Q: What is the target, and where does the binder sit?

A: It is a Knr4/Smi1-like domain-containing protein, possibly just one domain of it. The binder, a nanobody, covers two helical stretches and the neighbouring strands and loops. The structures and binding effects described here are plausible, but they are computed rather than measured.

Q: The target sequence is: MNKNKLINLINENKEPDDFTGGVDERQINLVQDTLNLKLPESYKWFLSNYGSGGLFGVDILGIAKSNIATVIIETESYRNLGINDNLVVIEDIDEYAYCLDTSKMASNECPVIAWDKQTGLDDYNTAENFYEFLYQRLQDAKEAWEEDF

The starting nanobody is: QVQLQESGGGLVQTGGSLRLSCKASGRLEGNYTIAWSRQAPGKQREFVASIAARSGKTYYSGSVKGRFTVSRDNAKETVYLQMNDLKPEDSAVYYCAALVLRYIGGLLIFVDYWGRGTQVTVSS

Which residues form the site?

A: The target offers a helix spanning Glu25 to Thr34, helical Ile72, Ile73 and Glu76, strand residues Ile63 and Asn67 to Ala69, and loop residues Asn36 and Ser66. Numbering is sequential along each chain, not by an antibody scheme, and every substitution is in the nanobody.

Q: What's the verdict on Tyr32Ile with Leu101Tyr?

A: Tyr32, in CDR1, grazes target Leu30, while Leu101, in CDR3, packs against target Leu30, Thr34 and Ile72. The prediction is unfavourable, with much weaker binding. No reliable pose emerges. Tyrosine may be too bulky at 101, but either substitution could be responsible.

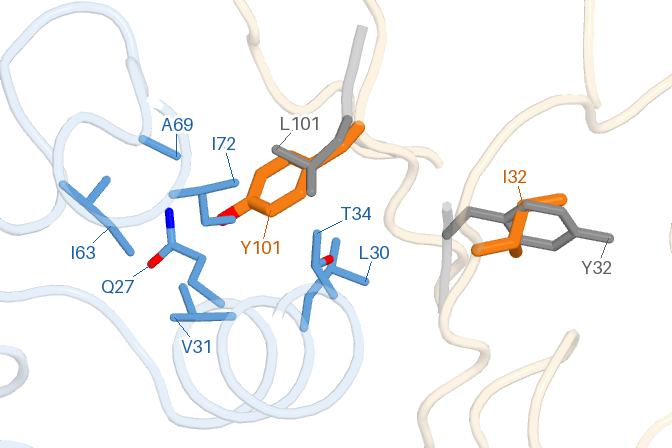
Leu101Tyr and Tyr32Ile near target Leu30, Thr34 and Ile72, with old side chains gray, new ones orange and target residues blue. Here and below, any dashes link polar atoms that lie close in one sampled model; the text goes by what most predictions agree on, which may be fewer bonds.

Q: Does Ser55Gly with Tyr59Gly give tighter, looser or the same binding?

A: In CDR2, Ser55 hydrogen-bonds to target Asp33 and Tyr59 rests on target Asn29. Predicted binding is looser. Neither glycine keeps a steady contact, so losing the side chains probably loosens CDR2's hold on the helix.

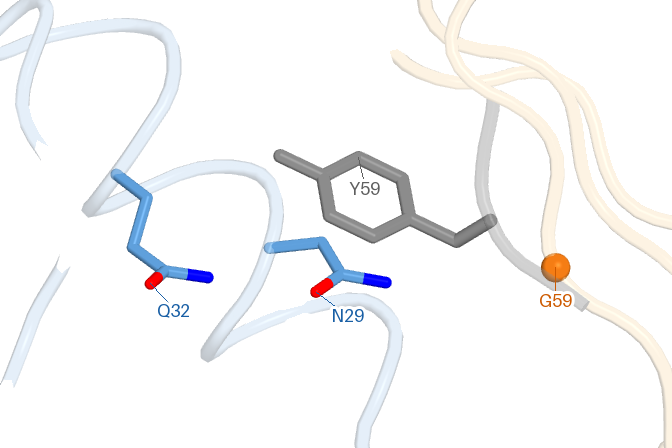
Tyr59Gly beside target Asn29 and Gln32.

Q: How does the Ser55Arg, Tyr103Trp, Leu108Pro variant compare with the best design so far?

A: Ser55 bonds to target Asp33. In CDR3, Tyr103 brushes target Glu76, and Leu108 packs on target Ala69, Ile72 and Ile73, with a backbone hydrogen bond to Ala69. The variant falls short in predicted affinity. Arg55 forms a salt bridge with Asp33 and Trp103 reaches Ile73, but Pro108 loses Ile72, and the binder's Leu101 leaves target Leu30 and Thr34. The lost packing may outweigh the gains.

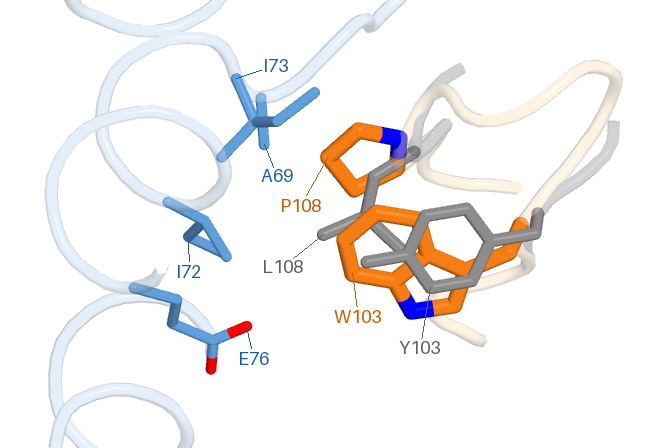
Leu108Pro and Tyr103Trp by target Ala69, Ile72, Ile73 and Glu76.

Q: Is the Leu99Phe, Leu101Gly, Asp112Ala variant a stronger or weaker binder?

A: In CDR3, Leu99 packs on target Arg26, Gln27 and Leu30, Leu101 covers target Leu30, Thr34 and Ile72, and Asp112 forms a salt bridge with target Arg26. It is predicted to be far weaker, and has no dependable pose. Removing a nonpolar side chain and a charge while enlarging position 99 probably disrupts too much of the helix contact.

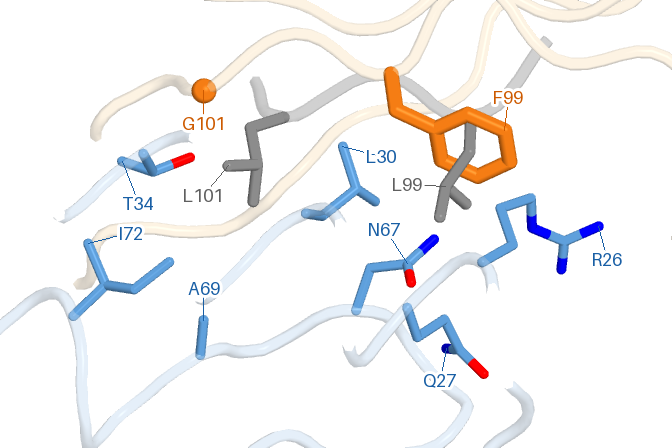
Leu99Phe and Leu101Gly near target Arg26, Gln27, Leu30 and Thr34.

Q: Is Thr33Val with Ala53Ser and Leu108Tyr better, worse or a tie?

A: The binder's Thr33 skims target Arg26 and Leu30, Ala53 has no steady partner, and Leu108 lies on target Ala69, Ile72 and Ile73. The prediction is worse. Val33 packs on Leu30 and Ser53 stays unengaged. Tyr108 keeps the backbone bond but stops packing on Ala69, and the binder's Ile109 loses target Asn67. Leucine may fit this patch better than a ring does.

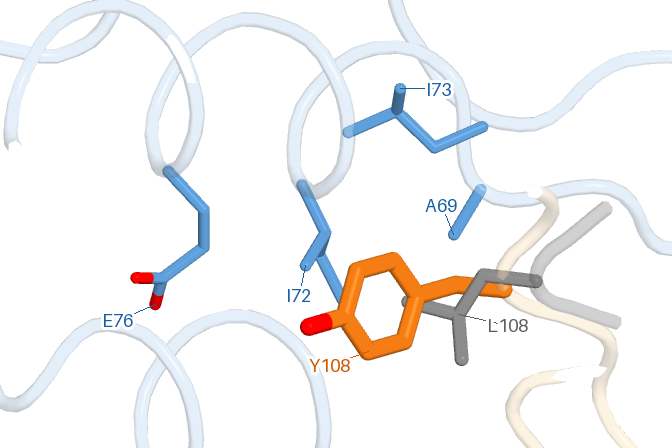
Leu108Tyr by target Ala69, Ile72, Ile73 and Glu76.

Q: Is binding gained or reduced with Thr33Ala and Ser55Thr?

A: Thr33 lightly touches target Arg26 and Leu30, and Ser55 hydrogen-bonds to target Asp33. Binding is gained in the prediction, and both substitutions carry forward. Ala33 only grazes Leu30, while Thr55 keeps the hydrogen bond and also packs on Asp33. Threonine's extra methyl group plausibly adds contact while preserving the hydroxyl, though Ala33 may contribute too.

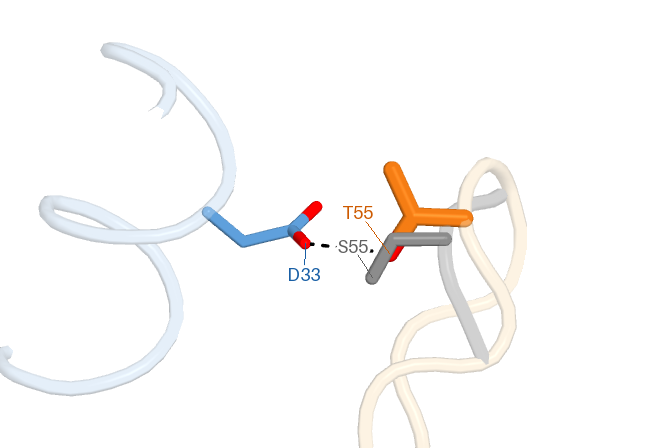
Ser55Thr beside target Asp33.

Q: What's the verdict on Tyr59His, Leu101Pro and Phe110Trp?

A: Tyr59 packs on target Asn29 and bonds to its backbone, and Leu101 covers target Leu30, Thr34 and Ile72. Phe110, in CDR3, sits among target Gln27, Leu30, Ile63, Asn67 and Ala69, pairing backbones with Asn67. The prediction is strongly unfavourable. His59 bonds to target Asp33 and Trp110 reaches target Val31 and Ile72, but Pro101 loses steady contact and the binder's Thr55 leaves Asp33. Proline may distort CDR3 as well as removing leucine's packing.

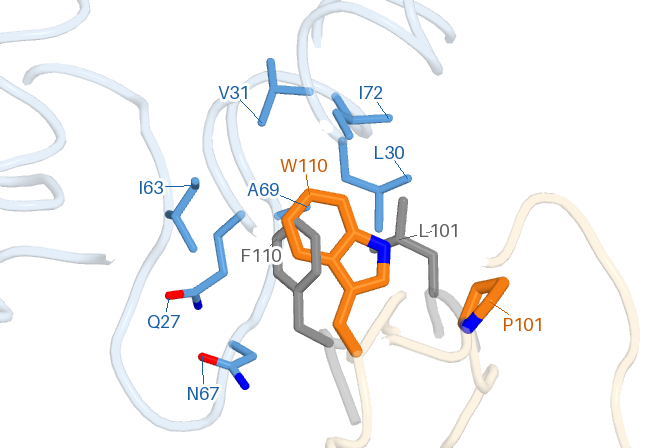
Phe110Trp and Leu101Pro among target Leu30, Val31, Ile63 and Ile72.

Q: Tighter, looser or the same with Tyr59Leu and Phe110Glu?

A: Tyr59 holds target Asn29, and Phe110 fills the pocket between the target's helix and strands. Modelled binding is much looser, with no credible pose. Burying a carboxylate beside target Leu30 and Ile63 is probably costly, and leucine also lacks Tyr59's hydroxyl.

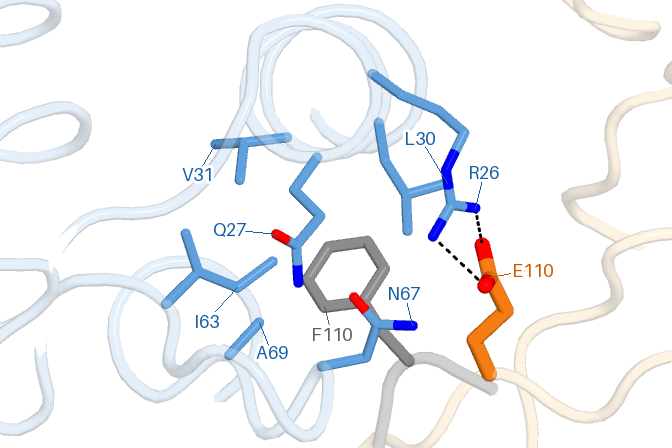
Phe110Glu among target Gln27, Leu30, Ile63 and Ala69.

Q: How does Asn31Tyr with Ile109Phe compare with the best design so far?

A: Asn31, in CDR1, hydrogen-bonds to target Thr34, and Ile109, in CDR3, packs on target Asn67 and Ile68. Predicted affinity falls far short. Tyr31 touches Thr34 without the bond, and Phe109 keeps Ile68 but trades Asn67 for target Ser66. Both spots may prefer the smaller original side chains.

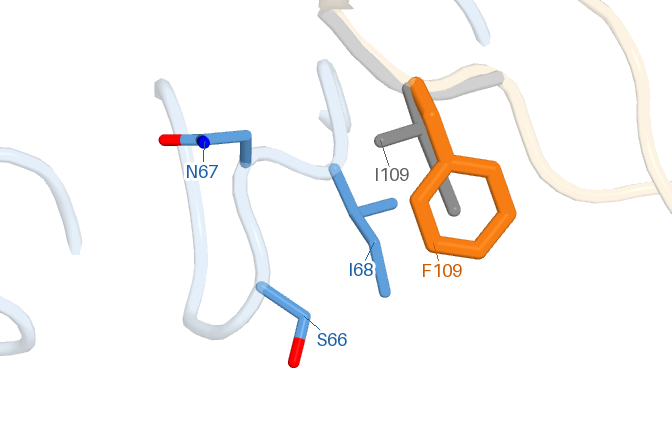
Ile109Phe beside target Ser66, Asn67 and Ile68.

Q: Is the Lys57Arg, Arg102Ser, Val111Thr variant stronger or weaker?

A: Lys57, in CDR2, just reaches target Asp33, while Arg102 and Val111, in CDR3, make no steady contact. It is predicted to be stronger, and all three substitutions carry forward. Arg57 forms a salt bridge with Asp33 and a hydrogen bond to target Asn36. Ser102 and Thr111 stay unengaged, and the binder's Leu101 loses target Leu30 and Ile72. Arginine's broad guanidinium group, able to engage two partners, is the likeliest source of the gain, though its effect is not isolated.

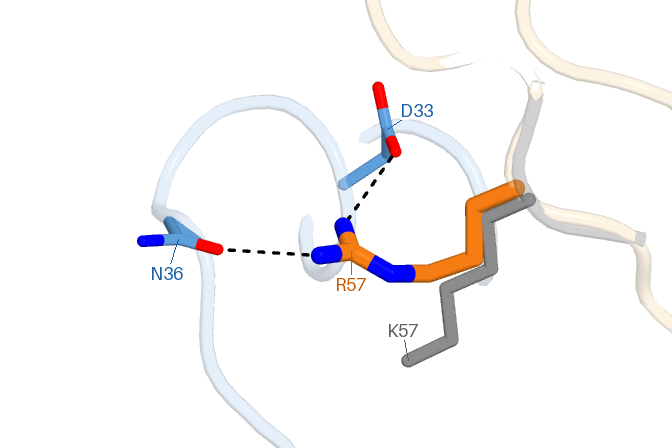
Lys57Arg with target Asp33 and Asn36.

Q: Better, worse or a tie for Tyr32Leu, Leu99Arg and Tyr103Trp?

A: Tyr32 and Tyr103 make only glancing contact with target Leu30 and Glu76 respectively, while Leu99 packs on target Arg26, Gln27 and Leu30. The prediction is far worse, and no trustworthy pose forms. Arg99 would put a positive charge beside Arg26 and nonpolar Leu30, which makes it a likely culprit.

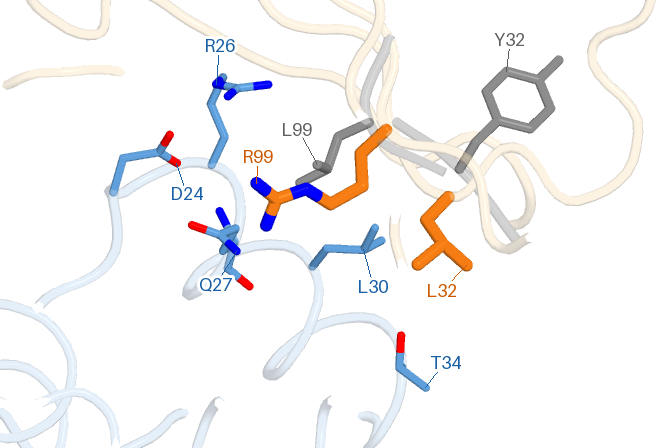
Leu99Arg and Tyr32Leu, laid onto the earlier design's pose, near target Arg26, Gln27 and Leu30.

Q: Is binding gained or reduced with Ala33Ile and Phe110Lys?

A: Ala33 grazes target Leu30, and Phe110 occupies its pocket, which now includes target Val31. Predicted binding is greatly reduced, with no reliable pose. Lysine, like glutamate, probably suits this largely nonpolar pocket poorly, and Ile33 may add crowding.

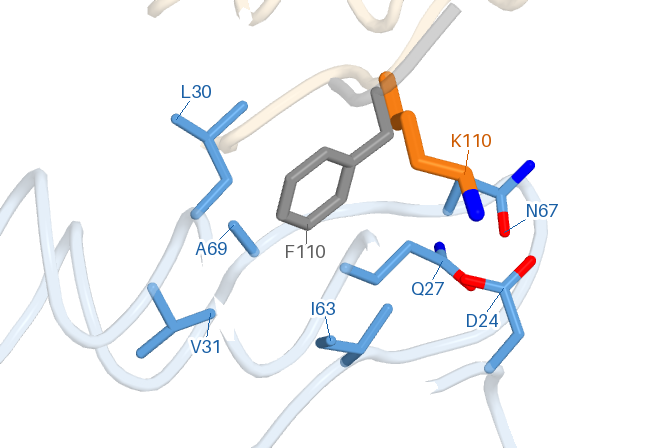
Phe110Lys, laid onto the earlier design's pose, among target Leu30, Val31 and Ile63.

Q: What's the verdict on Asn31Lys, Arg54Asn and Arg57Phe?

A: Asn31 bonds to target Thr34. In CDR2, Arg54 and Arg57 both form salt bridges with target Asp33. Arg54 also bonds to the target backbone at Asp33 and Thr34, and Arg57 to target Asn36. The prediction is strongly unfavourable. Lys31 merely packs on Thr34, Asn54 hardly reaches Asp33, and Phe57 rests on target Asp33 and Lys38. Packing apparently cannot replace this polar network.

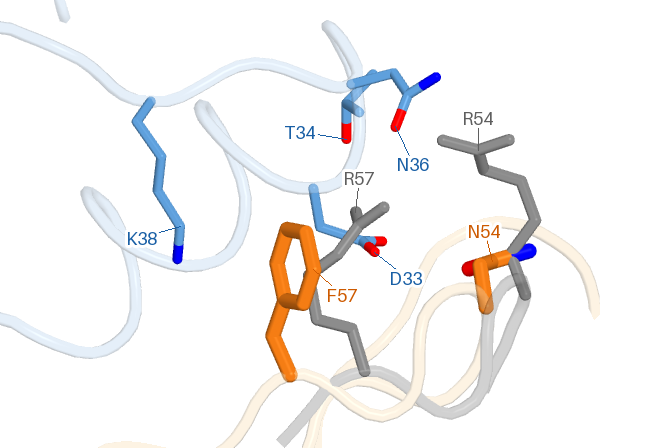
Arg57Phe and Arg54Asn near target Asp33, Thr34, Asn36 and Lys38.

Q: Tighter, looser or the same with Tyr103Met, Ile109Leu and Phe110Trp?

A: Tyr103 brushes target Glu76, Ile109 lies on target Asn67 and Ile68, and Phe110 fills the pocket. Computed binding is much looser. Met103 has no steady partner, Leu109 keeps only Ile68, and the binder's Leu101 leaves target Thr34. Trp110 retains the pocket contacts and adds a hydrogen bond to Asn67. Its bulk may displace its neighbours, but the contacts do not fully explain so large a drop.

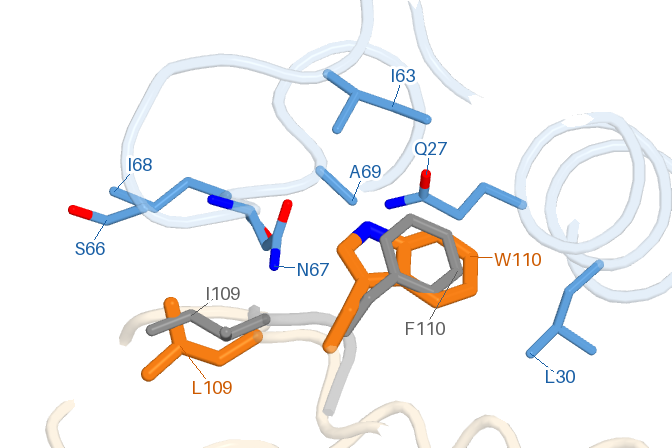
Phe110Trp and Ile109Leu by target Leu30, Ile63, Asn67 and Ile68.

Q: How does Arg57Lys with Leu99Phe compare with the best design so far?

A: Arg57 engages target Asp33 and Asn36, and Leu99 packs on target Arg26, Gln27 and Leu30. Expected affinity falls far short. Lys57 scarcely touches Asp33, Phe99 keeps only Arg26, and the binder's Asp112 loses its salt bridge to Arg26. The ring probably fits poorly at 99, while lysine gives up arginine's bonds.

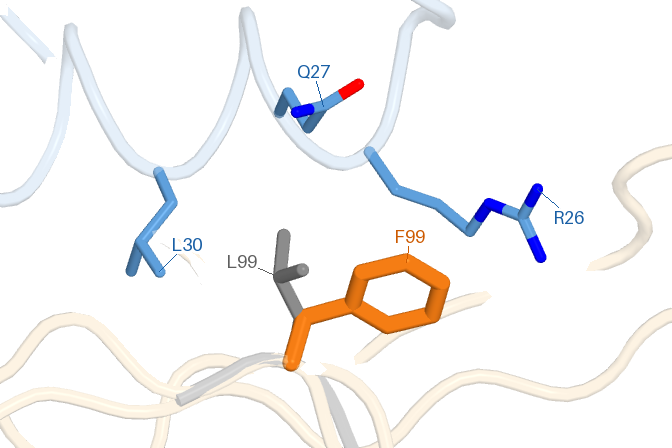
Leu99Phe beside target Arg26, Gln27 and Leu30.

Q: Is the Ser50Ala, Phe110Tyr, Asp112Glu variant stronger or weaker?

A: Ser50, in CDR2, grazes target Asn29, Phe110 sits in the pocket, and Asp112 pairs with target Arg26. It is predicted to be far weaker. Ala50 makes no steady contact, and Glu112 keeps the salt bridge. Tyr110 bonds to the backbone of target Gln27 but stops packing on Gln27 and Val31. Its hydroxyl may unseat the ring, though these modest shifts leave the size of the loss unexplained.

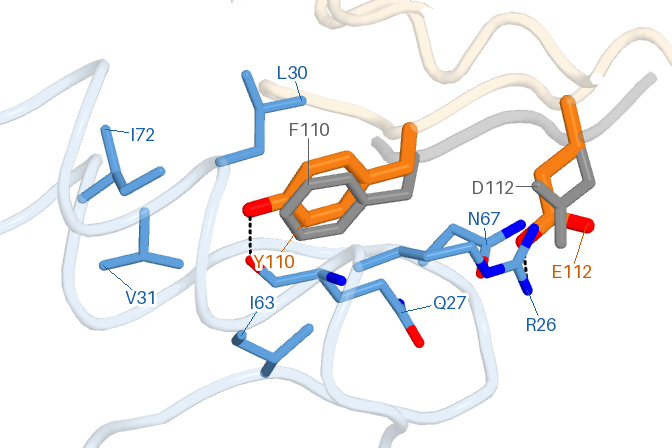
Phe110Tyr and Asp112Glu near target Arg26, Gln27, Val31 and Ile63.

Q: Better, worse or a tie for Ile109Leu with Phe110Asn?

A: Ile109 packs on target Asn67 and Ile68, and Phe110 spans the pocket from target Leu30 to Ile63. The prediction is far worse, with no dependable pose. Small, polar asparagine probably leaves the pocket underfilled, and Leu109 may add to the loss.

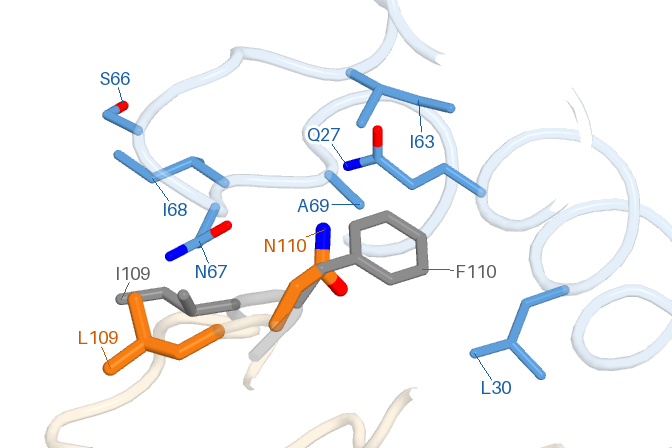
Phe110Asn and Ile109Leu by target Leu30, Ile63, Asn67 and Ile68.

Q: Which design is best overall?

A: The one carrying Thr33Ala, Ser55Thr, Lys57Arg, Arg102Ser and Val111Thr. It is predicted to bind far better than the start, with a confidently modelled interface.

Its sequence is: QVQLQESGGGLVQTGGSLRLSCKASGRLEGNYAIAWSRQAPGKQREFVASIAARTGRTYYSGSVKGRFTVSRDNAKETVYLQMNDLKPEDSAVYYCAALVLSYIGGLLIFTDYWGRGTQVTVSS

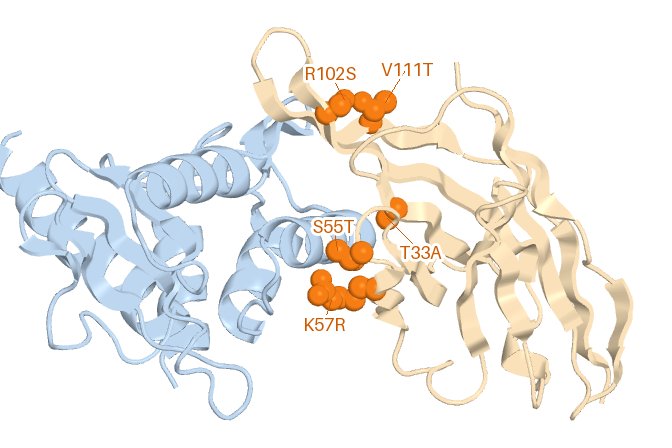
The final complex, with the target pale blue, the binder pale orange and the side chains that differ from the start as orange spheres.

Q: What does this target want from a binder?

A: The predictions favour a nonpolar CDR3 core flanked by polar contacts. Phe110 fills the pocket at target Leu30, Val31, Ile63 and Ala69. Leu99, Leu101, Leu108 and Ile109 supply aliphatic packing around it, and the backbone at 108 and 110 pairs with the target strand. Asp112 offers a negative charge to target Arg26, beside framework Phe47 and Trp114.

Around target Asp33, Thr34 and Asn36, they favour hydrogen-bond donors and positive charge, from Asn31, Arg54, Thr55 and Arg57, with Tyr59 resting on target Asn29.

They disfavour charged, polar or larger replacements for Phe110, rings or proline in place of the CDR3 aliphatic residues, and stripping CDR2 of its polar side chains. Every variant combines substitutions, so each single-position preference remains an inference.